Side-chain replacements in a minibinder against a MarR family regulator

An arginine flanked by lysines and leucines marks a largely helical site on the target, a MarR family transcriptional regulator from Hyphomonadaceae. All structures were predicted, and every binding outcome came from scoring their interfaces rather than from measurement.

Target sequence: MPDTPPTQTFLQEFAVVTRKVRTLFDARVRKHEGMTQSRARLLLLLVRETRMTQGELATAMEVAGPTMARTIDSMEKAGLVAREVDVDDRRVRWVTLTDTAKKQARKVLDLSLTLQADVLKGISSEDIATTRRVLAAMIENVGEAEA

Starting 94-residue binder: SKFEKQYKKIKKLKGEEAVEALEKMKKDAKEVKAARKAAKKSGDEKAKKKAENDNEDAKLYAYVLLEKALSEGDDEDTKKAVKLAREIIKIAEQ

Predicted complex (target, then binder):
Amino acid sequence: MPDTPPTQTFLQEFAVVTRKVRTLFDARVRKHEGMTQSRARLLLLLVRETRMTQGELATAMEVAGPTMARTIDSMEKAGLVAREVDVDDRRVRWVTLTDTAKKQARKVLDLSLTLQADVLKGISSEDIATTRRVLAAMIENVGEAEA
Amino acid sequence: SKFEKQYKKIKKLKGEEAVEALEKMKKDAKEVKAARKAAKKSGDEKAKKKAENDNEDAKLYAYVLLEKALSEGDDEDTKKAVKLAREIIKIAEQ
Repeated sequence: MPDTPPTQTFLQEFAVVTRKVRTLFDARVRKHEGMTQSRARLLLLLVRETRMTQGELATAMEVAGPTMARTIDSMEKAGLVAREVDVDDRRVRWVTLTDTAKKQARKVLDLSLTLQADVLKGISSEDIATTRRVLAAMIENVGEAEA
Repeated sequence: SKFEKQYKKIKKLKGEEAVEALEKMKKDAKEVKAARKAAKKSGDEKAKKKAENDNEDAKLYAYVLLEKALSEGDDEDTKKAVKLAREIIKIAEQ
């Protein structure tokens, strides 16, 4: 009996999809002059959460603190974000979007929504719901394996 | 703005409560549209800038709420939320 040719494992397929989706998002973001993937992701985080600390941003972006500080500095220089020292704890620095950034944030949200529609085109609500349940279980299993 | 405050409230709501709050947000977006039209006619620059800023906030937070609703499944209240968020965006674009 001939052996079945090797196929990608589920985790390999998951990684391929993730990379392709990120690549497509980046390509669309780059069509907008002055927009980088890191700026786009940061705008999305800040509009969804309204404000975040620099440490929370670094964690969410999965970058080192100095890298996050440089990105925030660049965006502040461009007038897109503002820093505010916490009233009760001077070591806490909040980051918020300026009014100037709101139009850029809206454009990035539109790109994100269009990307989602394109990627999910033709996939049933039932299949998406099942996939979300599987992904949630995988996240839980990873957390248990790290303990 | 009132839309940012509404967003902060709505993002914590589910089901019928989220739908009801989105209905109010839609009503408020219609009032901003009327204020934009009135300010344009009168030439009042402060009123024009305020109405335009309010309109951008309505549009921005409607986009965020649309994104959230699209991620939450396919039940009837979620479908209504999607529809309402899209209507708010359309109002703000007029």

Each mutant was compared with the baseline, the best design up to that point. Replaced residues belong to the binder, and their contact partners to the target.

The first mutant combined Glu4Phe and Lys11Glu, in helix 1, with Glu67Asp, in helix 3. Glu4 had grazed Thr50, and Lys11 had grazed Arg48 and Glu49; Glu67 had formed a salt bridge with Arg48, hydrogen-bonded to Ser112 and rested against Leu113. Predicted binding was weaker. Phe4 met Thr50 and Asp67 kept the salt bridge, but the shorter acid apparently could not also reach Ser112.

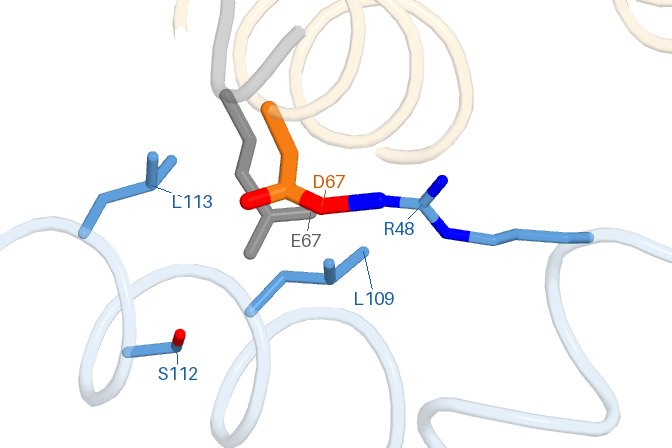
Glu67Asp near target Arg48, Ser112 and Leu113, with the old side chain gray, the new one orange and target residues blue. Here and below, any dashes link polar atoms that lie close in one sampled model; the description keeps to bonds found in a majority of the models.

Glu56Ile, Leu66Met and Glu67Gln all lay in helix 3, where Glu56 had paired with Arg106 and Leu66 had brushed Leu113. This mutant scored below the baseline. Gln67 hydrogen-bonded to Arg48 and Ser112, and Ile56 lay against Lys102 and Lys103. Neutralizing both acids probably cost more than a new salt bridge from binder Glu93 to Arg106 repaid.

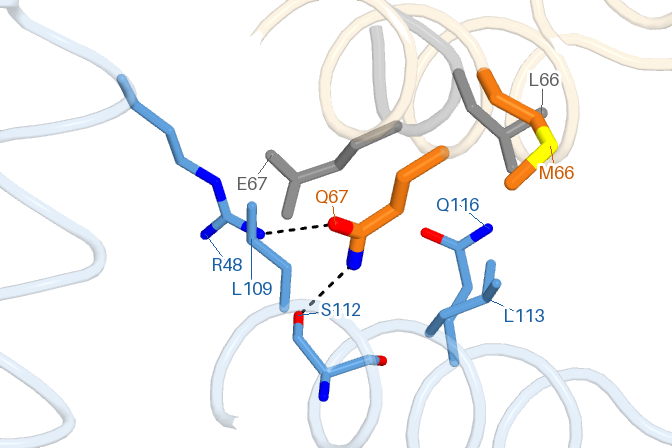
Glu67Gln and Leu66Met beside target Arg48, Ser112 and Leu113.

Tyr7Ala and Lys8His were joined by Glu56Asn. Tyr7 had bonded to the Arg48 backbone and covered Arg48 and Thr50, while Lys8 had leaned on Thr50. The changes were predicted to impair binding. His8 hydrogen-bonded to Thr50, but Ala7 and Asn56 made no lasting contact, suggesting that the ring, the acid or both were missed.

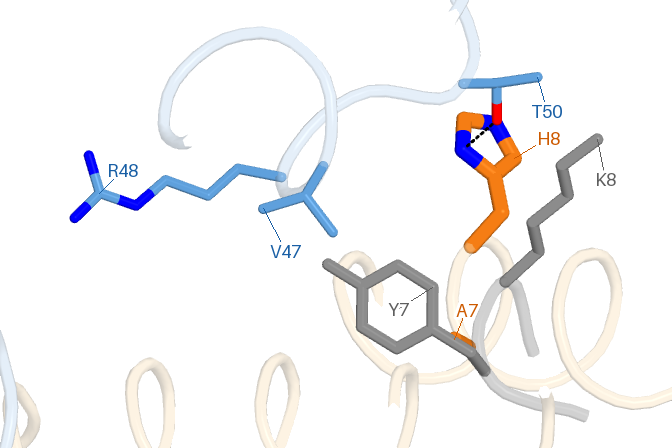
Tyr7Ala and Lys8His near target Val47, Arg48 and Thr50.

Lys8Gln came with Asp57Phe and Tyr61Glu in helix 3. Asp57 had formed a salt bridge with Lys102, and Tyr61 had skimmed Val47. Predicted binding was far weaker, and the binder could not be placed reliably. Losing the charge pair, or putting an acid beside a valine, may have contributed.

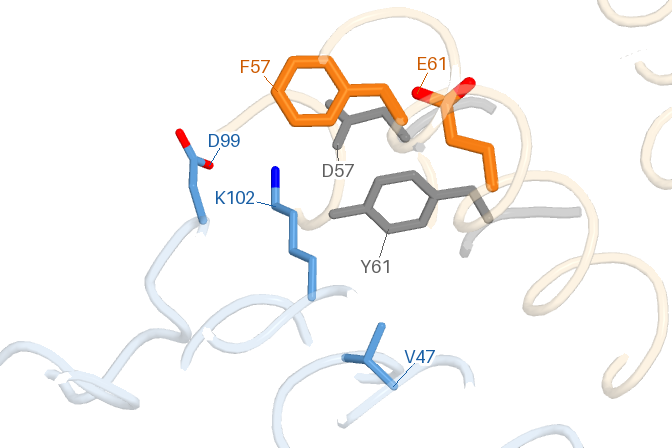
Asp57Phe and Tyr61Glu laid onto the baseline pose, with target Val47, Asp99 and Lys102.

Another mutant carried Lys8Arg, Leu60Phe and Leu66Pro. Leu60, in helix 3, had nestled among Val47, Lys102, Ala105 and Arg106. The mutant scored far below the baseline and had no dependable binding position. Phenylalanine may have crowded this hollow, although proline could equally have disrupted the helix.

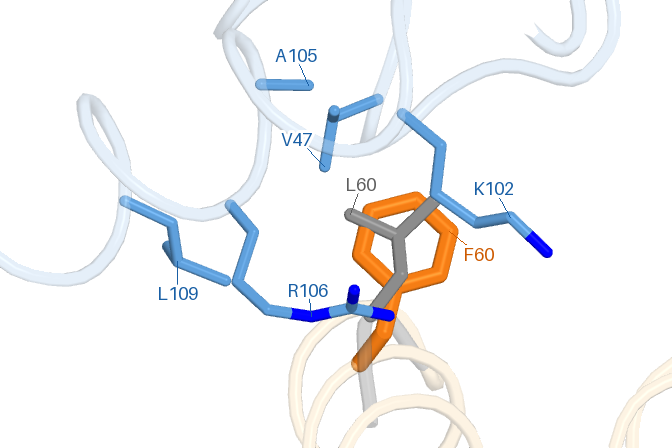
Leu60Phe among target Val47, Lys102, Ala105 and Arg106.

Leu66Tyr was paired with Asp74Glu, at a loop residue that had hydrogen-bonded to Ser125. The pair was inferior by the score. Tyr66 rested on Leu113, while Glu74 touched Ser125 without bonding, perhaps because its extra length misplaced the carboxylate.

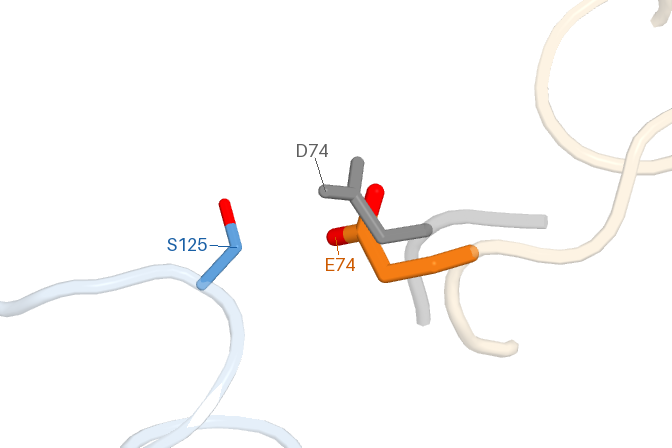
Asp74Glu beside target Ser125.

Leu60Asp and Val64Leu altered successive helical turns; Val64 had contacted Val47, Arg48 and Leu109. They were predicted to weaken binding greatly, and no reliable arrangement emerged. Burying a charge at position 60 was probably costly, and Leu64 may have been too bulky.

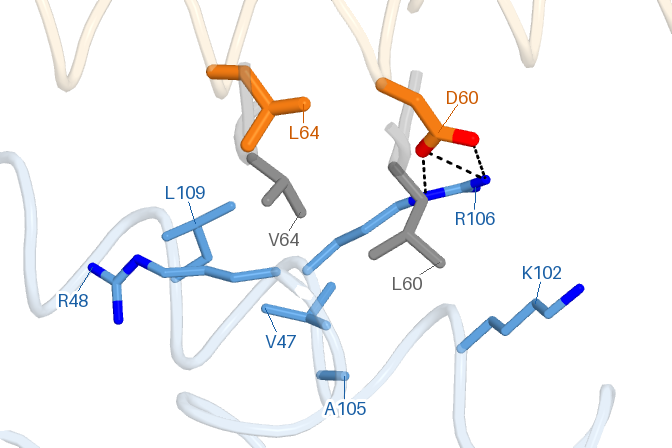
Leu60Asp and Val64Leu facing target Val47, Arg48, Ala105 and Leu109.

Tyr7Glu, Glu67Ser and Asp74Gln changed residues that had bonded to the Arg48 backbone, the Arg48 side chain and Ser125, respectively. Predicted binding was weaker. Glu7 lost steady contact, Ser67 retained only a hydrogen bond to Arg48, and Gln74 merely touched Ser125. The losses probably added up.

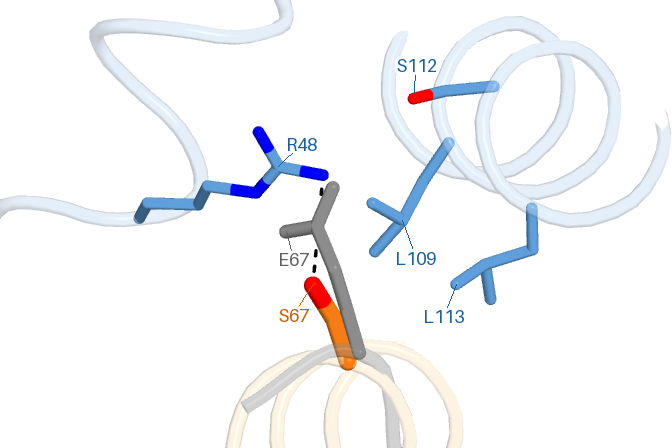
Glu67Ser near target Arg48, Ser112 and Leu113.

Glu4Lys accompanied Tyr63Lys, in helix 3, where the tyrosine had lain across Arg106, Leu109, Asp110 and Leu113. This mutant scored above the baseline and replaced it. Lys4 settled against Thr50. Lys63 kept its hydrocarbon stem on Leu109 and gained a salt bridge with Asp110, which plausibly outweighed repulsion from nearby Arg106.

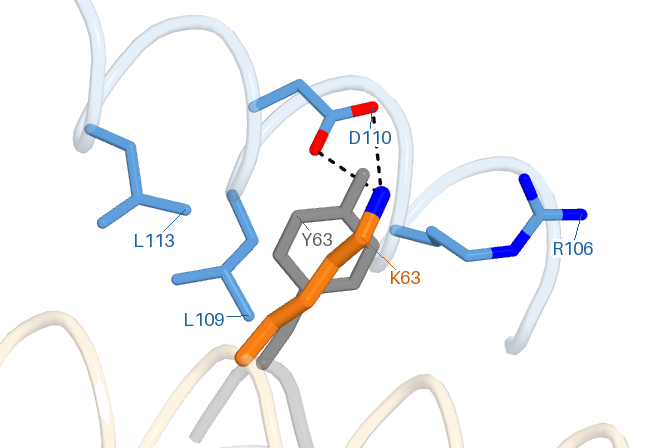
Tyr63Lys with target Arg106, Leu109, Asp110 and Leu113.

Tyr61Leu, Glu67Phe and Glu72Trp followed. Besides its earlier contacts, Glu67 now had a backbone hydrogen bond to Gln116, and loop residue Glu72 had grazed Arg132. The mutant was far inferior by the score. Phe67 lay against Leu44, Arg48, Leu109 and Ser112, but the binder shifted and its Tyr7 left Arg48. Nonpolar contact seemed a poor substitute for the glutamate's polar bonds.

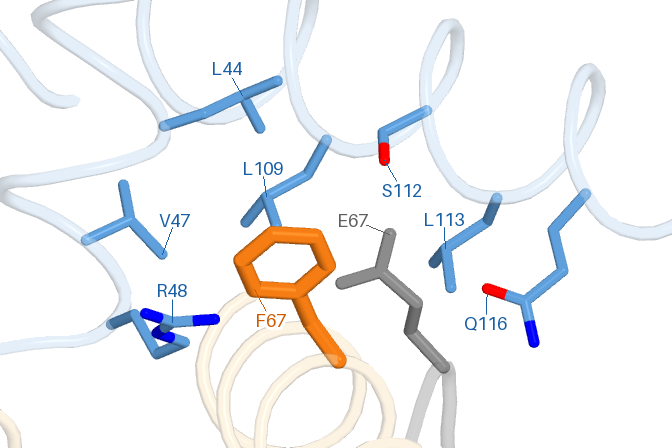
Glu67Phe among target Leu44, Arg48, Leu109 and Ser112.

Lys8Gln was then combined with Lys59Leu and Val64Ala. Lys8 had touched Thr50, Lys59 in helix 3 had pressed against the similarly charged Arg106, and Val64 had met Val47, Arg48 and Leu109. Predicted binding was stronger, making this the baseline. Gln8 added a hydrogen bond to Thr50, and Leu59 kept the Arg106 contact, presumably without the repulsion. Ala64 made little contact, while binder Glu67 now reached Leu109. Glutamine at position 8 was therefore unlikely to have caused the earlier large loss by itself.

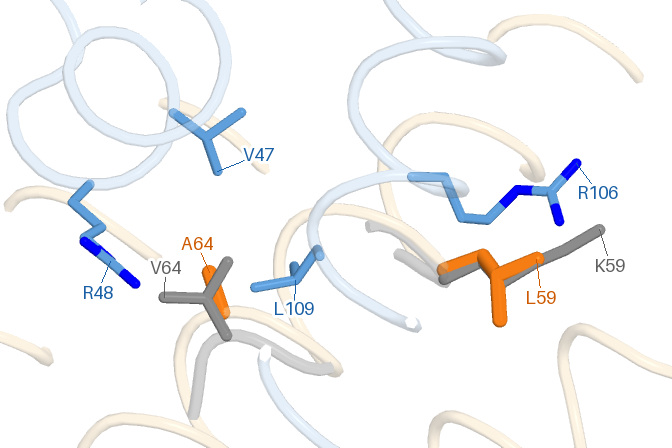
Val64Ala and Lys59Leu with target Val47, Arg48, Arg106 and Leu109.

Lys63Asn, Glu72Val and Asp74Gln replaced residues that had paired with Asp110, grazed Arg132 and touched Ser125, respectively. The set was predicted to impair binding. Gln74 still touched Ser125 and Val72 lost contact. Asn63 reached only Leu109, so the missing salt bridge was a likely cause.

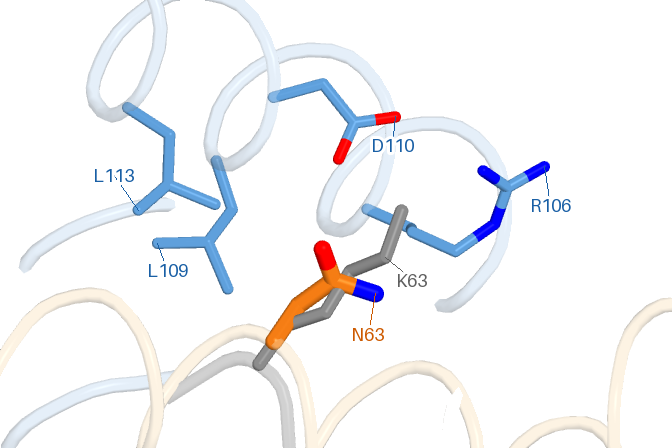
Lys63Asn near target Arg106, Leu109 and Asp110.

Leu59Trp and Glu67Asn changed the side chains resting on Arg106 and bridging to Arg48. The mutant scored far below the baseline. Asn67 hydrogen-bonded to Arg48 and Ser112 but lacked the charge. Trp59 stayed on Arg106, while binder Lys63 lost contact with that arginine, possibly because of the large ring.

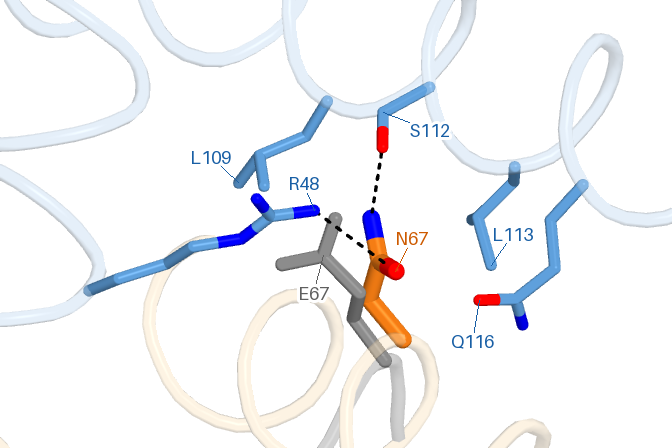
Glu67Asn beside target Arg48, Ser112 and Leu113.

Leu60Tyr, in the hollow beside Val47 and Ala105, was tested with Glu72Phe, at the margin near Arg132. Predicted binding was much weaker. Phe72 remained peripheral. Tyr60 exchanged Arg106 for Leu109, and binder Tyr7 no longer lay on Arg48 and Thr50, suggesting that the bulkier side chain disturbed the neighboring fit.

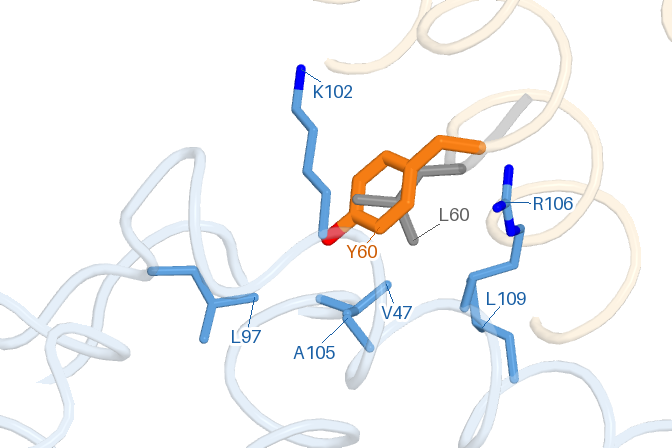
Leu60Tyr among target Val47, Lys102, Ala105, Arg106 and Leu109.

Lys4Leu came with Ala18Lys in helix 2 and Ala85Leu in helix 4. Lys4 had rested on Thr50, whereas neither alanine had steadily touched the target. The mutant was superior by the score and became the baseline. Leu4 still met Thr50, and Lys18 and Leu85 stayed off the interface. The contacts did not clearly explain the gain.

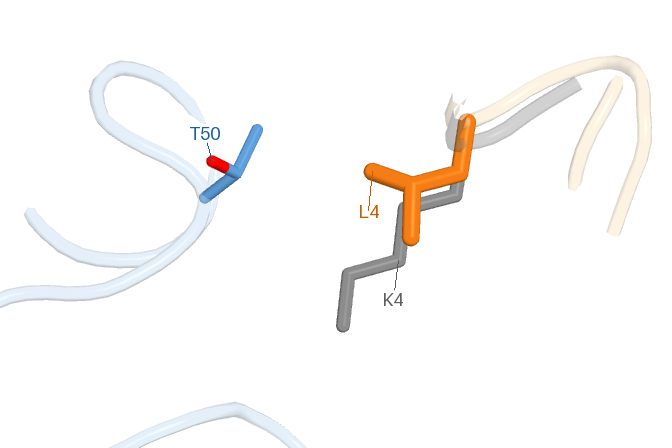
Lys4Leu beside target Thr50.

That mutant was the best overall, scoring far above the start with a confidently predicted interface. It carried Glu4Leu, Lys8Gln, Ala18Lys, Lys59Leu, Tyr63Lys, Val64Ala and Ala85Leu.

Final sequence: SKFLKQYQKIKKLKGEEKVEALEKMKKDAKEVKAARKAAKKSGDEKAKKKAENDNEDALLYAKALLEKALSEGDDEDTKKAVKLLREIIKIAEQ

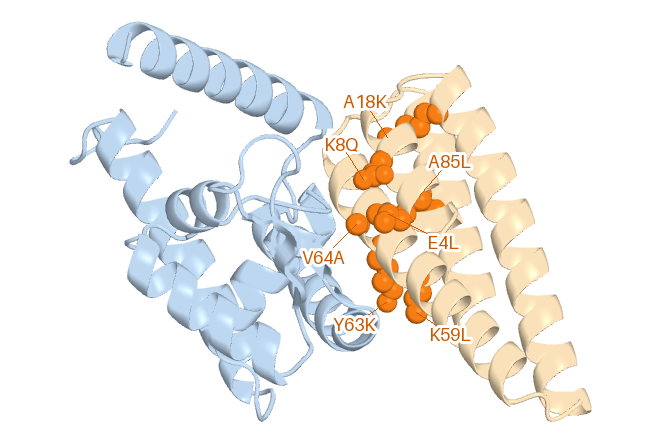
The final complex, with the target pale blue, the binder pale orange and side chains differing from the start as orange spheres.

No replacement was tested alone, so individual preferences remained inferences. The predictions favored a binder helix with leucine at position 60, between target Val47 and Ala105, and glutamate at 67, long and charged enough to engage both Arg48 and Ser112. Around these, they favored acids at 56 and 57 for Arg106 and Lys102, leucine at 59 against Arg106, lysine at 63 for Asp110, and a small residue at 64. At the edges, the preferred design placed Tyr7 on target Arg48, Leu4 and Gln8 on Thr50, Ser71 by Arg132 and Asp74 by Ser125. The predictions argued against aromatic or acidic residues at 60, shortening or neutralizing Glu67, removing the Tyr7 ring, and proline within the contact helix.